Biochemist: The target is a diguanylate cyclase from Acinetobacter, possibly just one domain of it: MANQSSLAVYMIDVDYFKNYNDYYGHLKGDYILKTLVQTIQQILPENGFLARYGGEEFAVLLADISWQEAKAFAEQLCEVIRQLNLEHANRGDDKTWISIGVGAAIMDAEHIYKNVDRLLKTADQQLYQAKILHDSACIK

The starting binder is a nanobody, numbered sequentially along its chain: EVQLVESGGGLVQAGGSLRLFCAASGFTSDDNIDAWLRQAPGKRREWVALILSDGITFYADSVKDRFTISRDNAKNTVSLQMNSLKPEDTAIYFCARISVEYILLWGQGTQVTVSS

A model of the two together, with the target as the first chain:
């Protein structure tokens, strides 16, 4: 039986995805989401878990990771999607590529939670901030 | 003393079904995430399924629509119903629990072998 000293939760959402579907159609939107899943899987550490929930939202869980490593991975998620250079001509800002927001929270000896739901809510709150900024990662 | 103990593994023909069980004991928190992971020979350990404290479930793409995770709070057990099994599902299956006391714990695992 193995104990883990930390767990990081990432909540991920595609920036302006409704605008994307409105402009390109839902079939093309589905292709984008599949491409994002494949891309995230390629950088996912061995002990990571990627799940899709909601229309354009994803969750990642990583065990046995430091806060600095968790922060770096959140930033890597944004970077790897940005580097795909997938066109998004219908954003609400001056960018023209697909991007994501990433909200993350870590549970470890220095980041203590009353229960697991609070950990998940903290990650979701960080995602809310990241979605306001767009193409950004926020971690607590 | 906390424990996660898996059972229900075995040998099954491709296309068949198995049900795995995980008995959890010694935990004091009731707001947990339960999960199944697996590790095939020579491969990395991967997450298979999750069930949140409120009952919402998530699955790896490779098992979606074939596997079902469920929890019986009265018996303090978590199960994995595996249908339409394929040889690539052959692995040691581990149950895991995410809790604030232990962060992430898992059991010793149970072998599932799917013959072609």
């Amino acid at each position: 039986m193995a104990n883990q000293s930390s767990l990081a939760v990432y909540m991920i959402d595609v920036d302006y995805f409704k605008n994307y579907n409105d402009y390109y159609g839902h079939l093309k939107g589905d292709y984008i989401l599949k491409t994002l899943v494949q891309t995230i899987q390629q950088i996912l550490p061995e002990n990571g878990f990627l799940a899709r929930y909601g229309g354009e939202e994803f969750a990642v869980l990583l065990a046995d990771i430091s806060w600095q490593e968790a922060k770096a991975f959140a930033e890597q998620l944004c970077e790897v999607i940005r580097q795909l250079n997938l066109e998004h001509a219908n954003r609400g800002d001056d960018k023209t590529w697909i991007s994501i927001g990433v909200g993350a929270a870590i549970m470890d000896a220095e980041h203590i939670y009353k229960n697991v739901d609070r950990l998940l809510k903290t990650a979701d709150q960080q995602l809310y901030q990241a979605k306001i900024l767009h193409d950004s990662a926020c971690i607590k | 003393e906390v424990q996660l103990v898996e059972s229900g593994g075995g040998l099954v023909q491709a296309g068949g079904s198995l049900r795995l069980f995980c008995a959890a004991s010694g935990f004091t928190s009731d707001d947990n995430i339960d999960a199944w992971l697996r590790q095939a020979p020579g491969k990395r350990r991967e997450w298979v399924a999750l069930i949140l404290s409120d009952g919402i479930t998530f699955y790896a793409d490779s098992v979606k629509d074939r596997f079902t995770i469920s929890r019986d709070n009265a018996k303090n057990t978590v199960s994995l119903q595996m249908n339409s099994l394929k040889p690539e599902d052959t692995a040691i299956y581990f149950c895991a629990r995410i809790s604030v006391e232990y962060i992430l714990l898992w059991g010793q695992g149970t072998q599932v072998t799917v013959s072609s």

Structural biologist: Every structure and every effect on binding here is a computed prediction, not a measurement.

Biochemist: Take the starting design as the template and make the replacements I103A and L104R. I claim predicted binding stays about equal. True or false?

Structural biologist: False; it is predicted to be far worse, with no reliable binding position. In the template's CDR3, I103 rests against target Q4 through L7 and M107, while L104 makes a backbone hydrogen bond with target Q4. Alanine removes hydrophobic bulk and arginine adds charge, so either could be responsible.

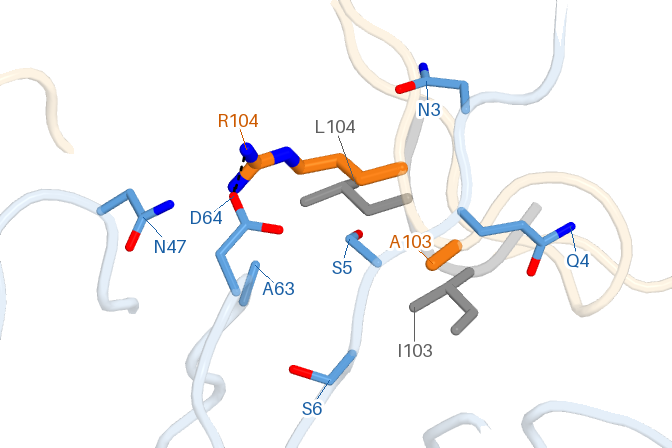
Binder replacements I103A and L104R near target Q4, S5, S6 and A63, with old side chains gray, new ones orange and target residues blue. In every panel, a dashed line is a polar contact in that particular model; the text follows the consensus of the predictions, so the two can differ.

Biochemist: Assume we introduce L50I in CDR2. Is binding predicted to drop?

Structural biologist: No, it stays about level, and the template is kept. Binder L50 touches target F49 and L61, whereas isoleucine reaches only F49. The contact with L61 seems dispensable from this position.

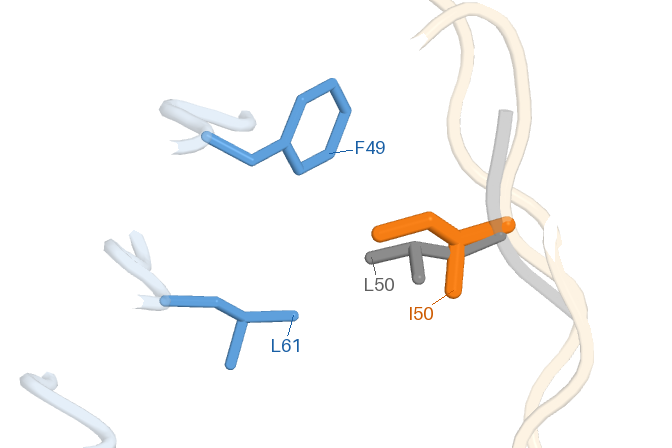
Binder L50I beside target F49 and L61.

Biochemist: True or false: I33R together with I98L changes predicted binding very little.

Structural biologist: False; it deteriorates sharply, and the binder cannot be placed with confidence. In the template, I33 in CDR1 meets target V116, and I98 in CDR3 meets target L7. Both partners are hydrophobic, so arginine's charge may be unwelcome, but this pair cannot separate the effects.

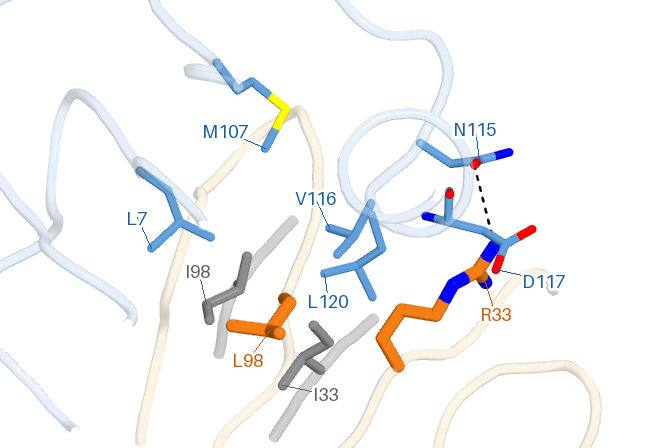
Binder I33R and I98L with target L7, M107, V116 and L120.

Biochemist: Can a variant with I98L alone out-bind the template?

Structural biologist: No, it is predicted to fall far short, again without a dependable placement. That replacement suffices to explain the previous round, leaving I33R unjudged. Leucine matches isoleucine in size but branches farther from the backbone, so I infer that shape matters where the binder meets target L7.

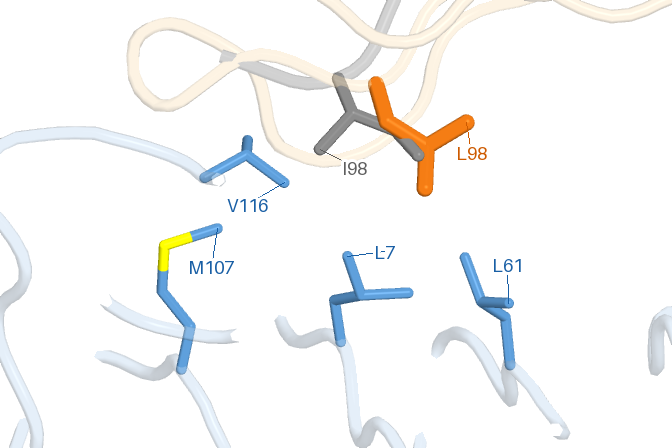
Binder I98L among target L7, L61, M107 and V116.

Biochemist: Is V100F, in CDR3, predicted to strengthen or weaken binding?

Structural biologist: To weaken it greatly. The template's V100 sits against target loop residue N115, but with phenylalanine no convincing complex emerges. A rigid aromatic ring may be too bulky for that spot.

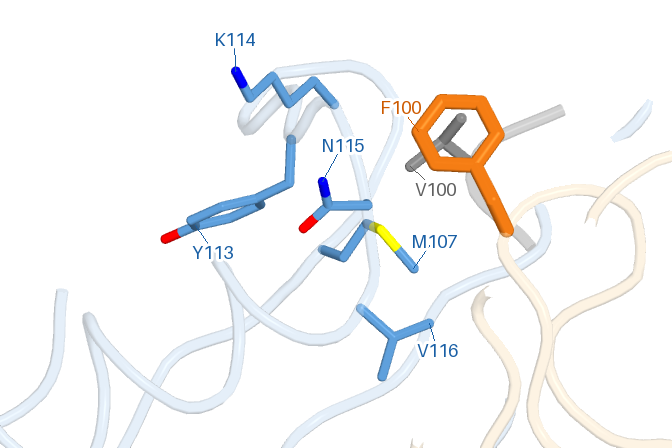
Binder V100F near target M107 and Y113 through V116.

Biochemist: My claim for F58Y, in CDR2, is that variant and template are predicted to bind about equally.

Structural biologist: True, and the template stays. Binder F58 lies against target A51 and Y53; tyrosine keeps Y53 and loses A51. The retained ring probably does much the same job, with no evident benefit from the hydroxyl.

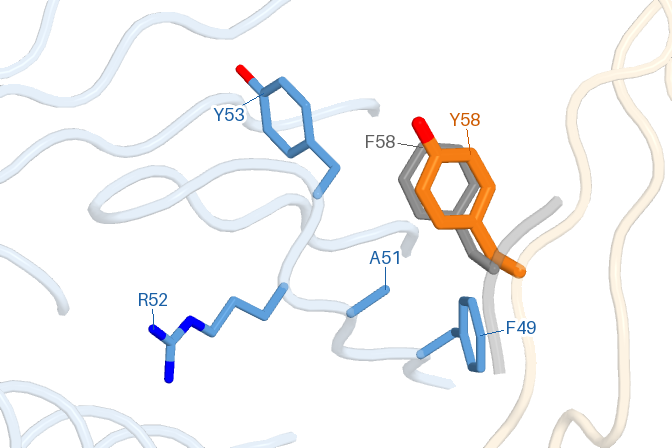
Binder F58Y beside target A51, R52 and Y53.

Biochemist: Suppose we make L104T and L105G in CDR3. Does predicted binding drop?

Structural biologist: Yes, steeply, and the binder's position becomes uncertain. The template's L104 and L105 run along the start of the target chain, touching Q4 and N3 respectively. Both replacements remove hydrophobic surface, and glycine may loosen the backbone that hydrogen-bonds to target Q4. Their individual effects are unknown.

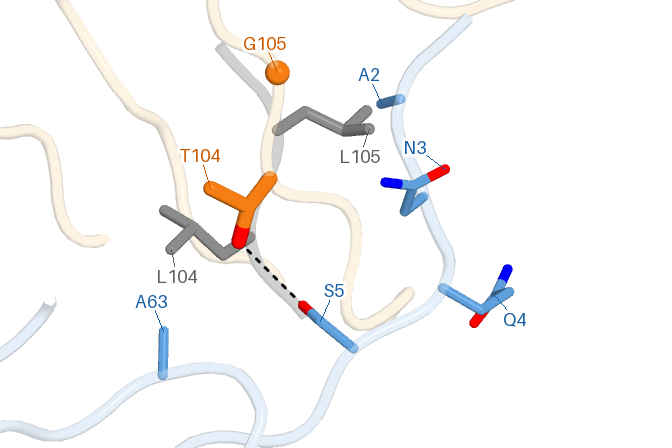
Binder L104T and L105G alongside target A2 through S5 and A63.

Biochemist: True or false: combining I98L with L104M makes little difference to predicted binding.

Structural biologist: False; it is far worse, with no trustworthy arrangement of the chains. Methionine is a fairly conservative substitute for the leucine beside target Q4. But I98L, facing target L7, is already this damaging alone, so we learn only that methionine does not rescue it.

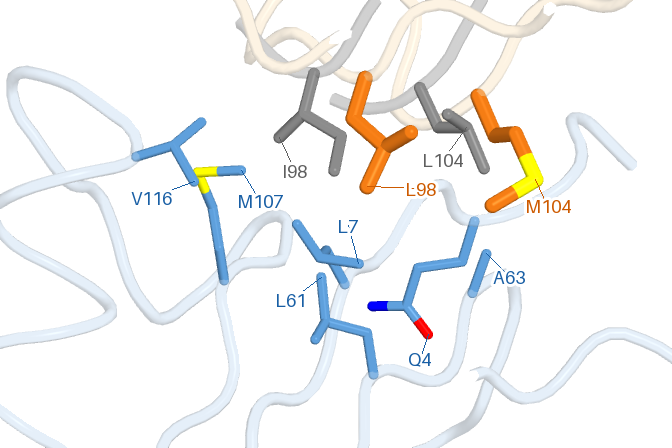
Binder L104M and I98L with target Q4, L7, L61 and A63.

Biochemist: Can F58S with I98W beat the template?

Structural biologist: No, the prediction puts it far behind and settles on no clear placement. Serine removes the ring that meets target A51 and Y53, while tryptophan puts a much larger side chain where isoleucine meets target L7. Lost packing and crowding are both plausible, and neither is isolated.

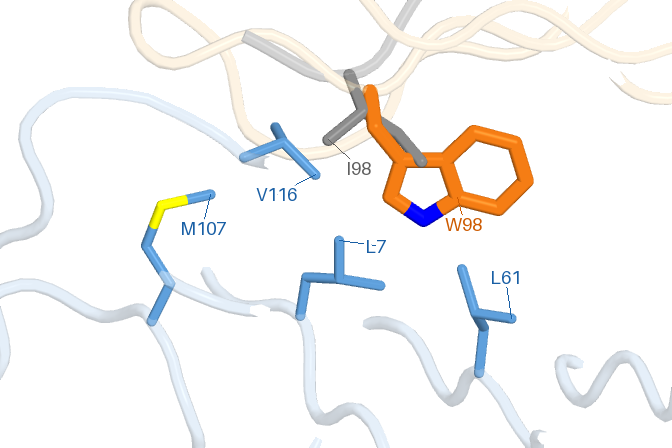
Binder I98W among target L7, L61, M107 and V116.

Biochemist: Do Y59F in CDR2 and V100L in CDR3 together strengthen or weaken predicted binding?

Structural biologist: They strengthen it, and this variant becomes the template. Where valine touches target N115, leucine also reaches Y113 and V116, perhaps because it extends farther without a ring's bulk. Binder position 59 stays peripheral, grazing target F49 before and Y53 after. Elsewhere, binder D31 gains contact with target V116, binder R45 meets target F49, and binder R44 hydrogen-bonds to the backbone of target L44, while binder I103 loses target S5. Neither replacement can take sole credit.

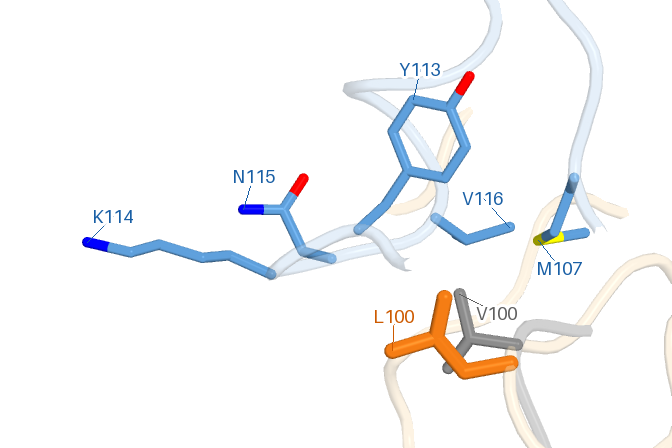
Binder V100L near target M107 and Y113 through V116.

Biochemist: Now I103L. I claim it ties with the new template in predicted binding. True or false?

Structural biologist: False; it is predicted to bind far better, and we carry it forward. Leucine keeps isoleucine's contacts with target S6, L7 and M107, and trades Q4 for S5. The whole binder shifts, bringing its W47, L52 and F58 against target R52, Y53 and G54 respectively. Binder S53 gives up its hydrogen bonding to target D117, and binder R45 leaves target F49. My inference is that leucine's shape lets the broader surface seat better.

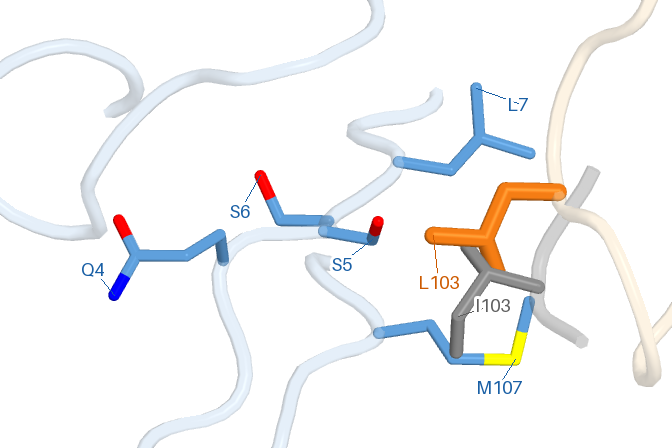
Binder I103L beside target Q4 through L7 and M107.

Biochemist: Assume I98L is introduced into this template. Is binding predicted to drop?

Structural biologist: Yes, plainly, so isoleucine stays. Binder I98 now touches target L7, F49 and L61, all on strands. Leucine keeps L7 and L61 but exchanges F49 for V116. Binder L103 also loses target M107, and new contacts from binder L103 and L104, including a backbone hydrogen bond to target Q4, do not compensate. In both settings, isoleucine's shape appears to suit this hydrophobic patch better.

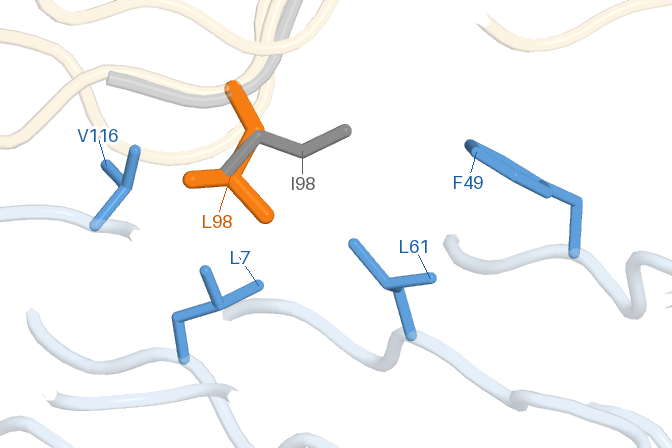
Binder I98L among target L7, F49, L61 and V116.

Biochemist: True or false: A35L, in CDR1, leaves predicted binding nearly unchanged.

Structural biologist: False; it deteriorates, and the template stands. Alanine and leucine both touch target F49, but with leucine, binder I98 loses that ring and binder L104 loses target A63. The hydrogen bond from binder R44 to the backbone of target Q41 also goes, though binder S53 regains one with target D117. The larger side chain probably crowds F49 and displaces neighboring contacts.

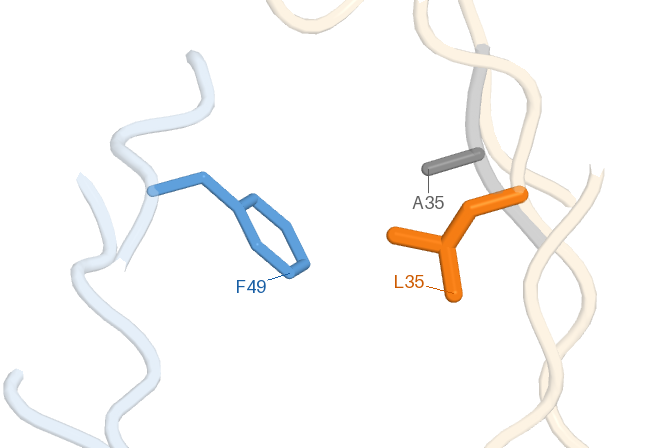
Binder A35L against target F49.

Biochemist: Can the reversion L100V out-bind the template?

Structural biologist: No, it is a predicted tie, and leucine stays. Both side chains touch target M107, N115 and V116. Binder D31 loses some contact with target V116, while binder S53 and L104 gain hydrogen bonds to target D117 and Q4. Leucine's extra reach is apparently unnecessary here, which cautions against crediting it for the earlier gain alongside Y59F.

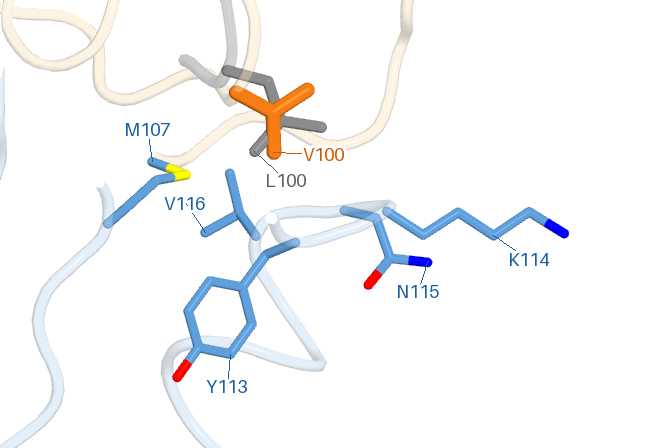
Binder L100V near target M107 and Y113 through V116.

Biochemist: Is D31Y, in CDR1, predicted to strengthen or weaken binding?

Structural biologist: To weaken it, so it is not kept. Binder D31 touches target N115 and V116 and hydrogen-bonds to the V116 backbone; tyrosine retains only the N115 contact. Binder I98 also swaps target L7 for V116, which binder L100 loses. A small carboxylate can accept a hydrogen bond from backbone exposed at the start of a helix, and tyrosine seems unable to fill that role.

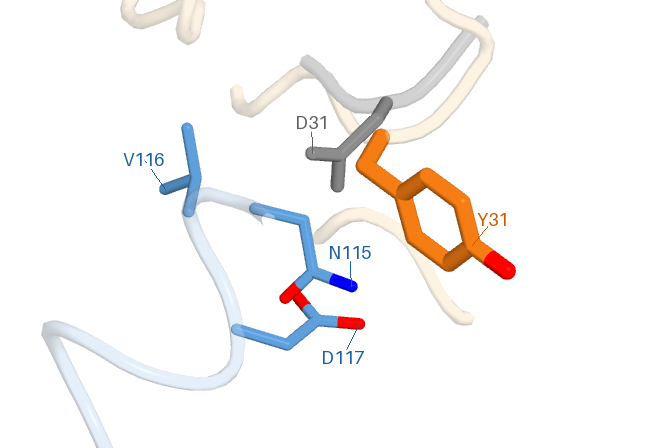
Binder D31Y beside target N115, V116 and D117.

Biochemist: Which design comes out best overall?

Structural biologist: The one carrying Y59F, V100L and I103L, with a confidently modelled interface and far better predicted binding than the start: EVQLVESGGGLVQAGGSLRLFCAASGFTSDDNIDAWLRQAPGKRREWVALILSDGITFFADSVKDRFTISRDNAKNTVSLQMNSLKPEDTAIYFCARISLEYLLLWGQGTQVTVSS

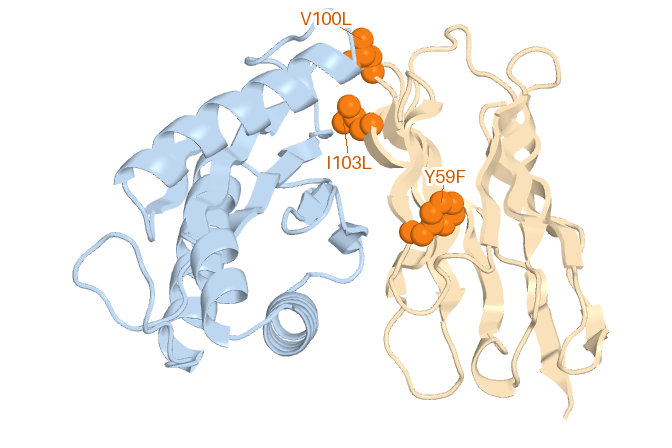
The whole final complex, with the target pale blue, the binder pale orange and side chains that differ from the start as orange spheres.

Biochemist: So what does this target want from a binder?

Structural biologist: The predictions favor closely fitted aliphatic side chains over target L7, F49, L61 and M107. That means isoleucine at binder 98 and leucine at 103, and the two isomers are not interchangeable at either position. Target F49 is also surrounded by binder A35, L37, W47, L50 and W106; small alanine is preferred over leucine at 35, while 50 accepts leucine or isoleucine.

Near target N115 and V116, they favor aspartate at binder 31 for its backbone hydrogen bond, and valine or leucine at 100. Beside target Y53, either phenylalanine or tyrosine serves at binder 58. The final model also has binder R44 and R45 hydrogen-bonding to target backbone and binder D61 forming a salt bridge with target R52, though no replacement tests these.

The things to avoid are added bulk at binder 35, phenylalanine at 100, tyrosine at 31 and leucine at 98. Replacements at 33, 104 and 105 appear only in unfavorable pairs, so they call for caution without being individually ruled out. Throughout, the predictions favor matching side-chain shape to the surface over simply adding hydrophobic bulk.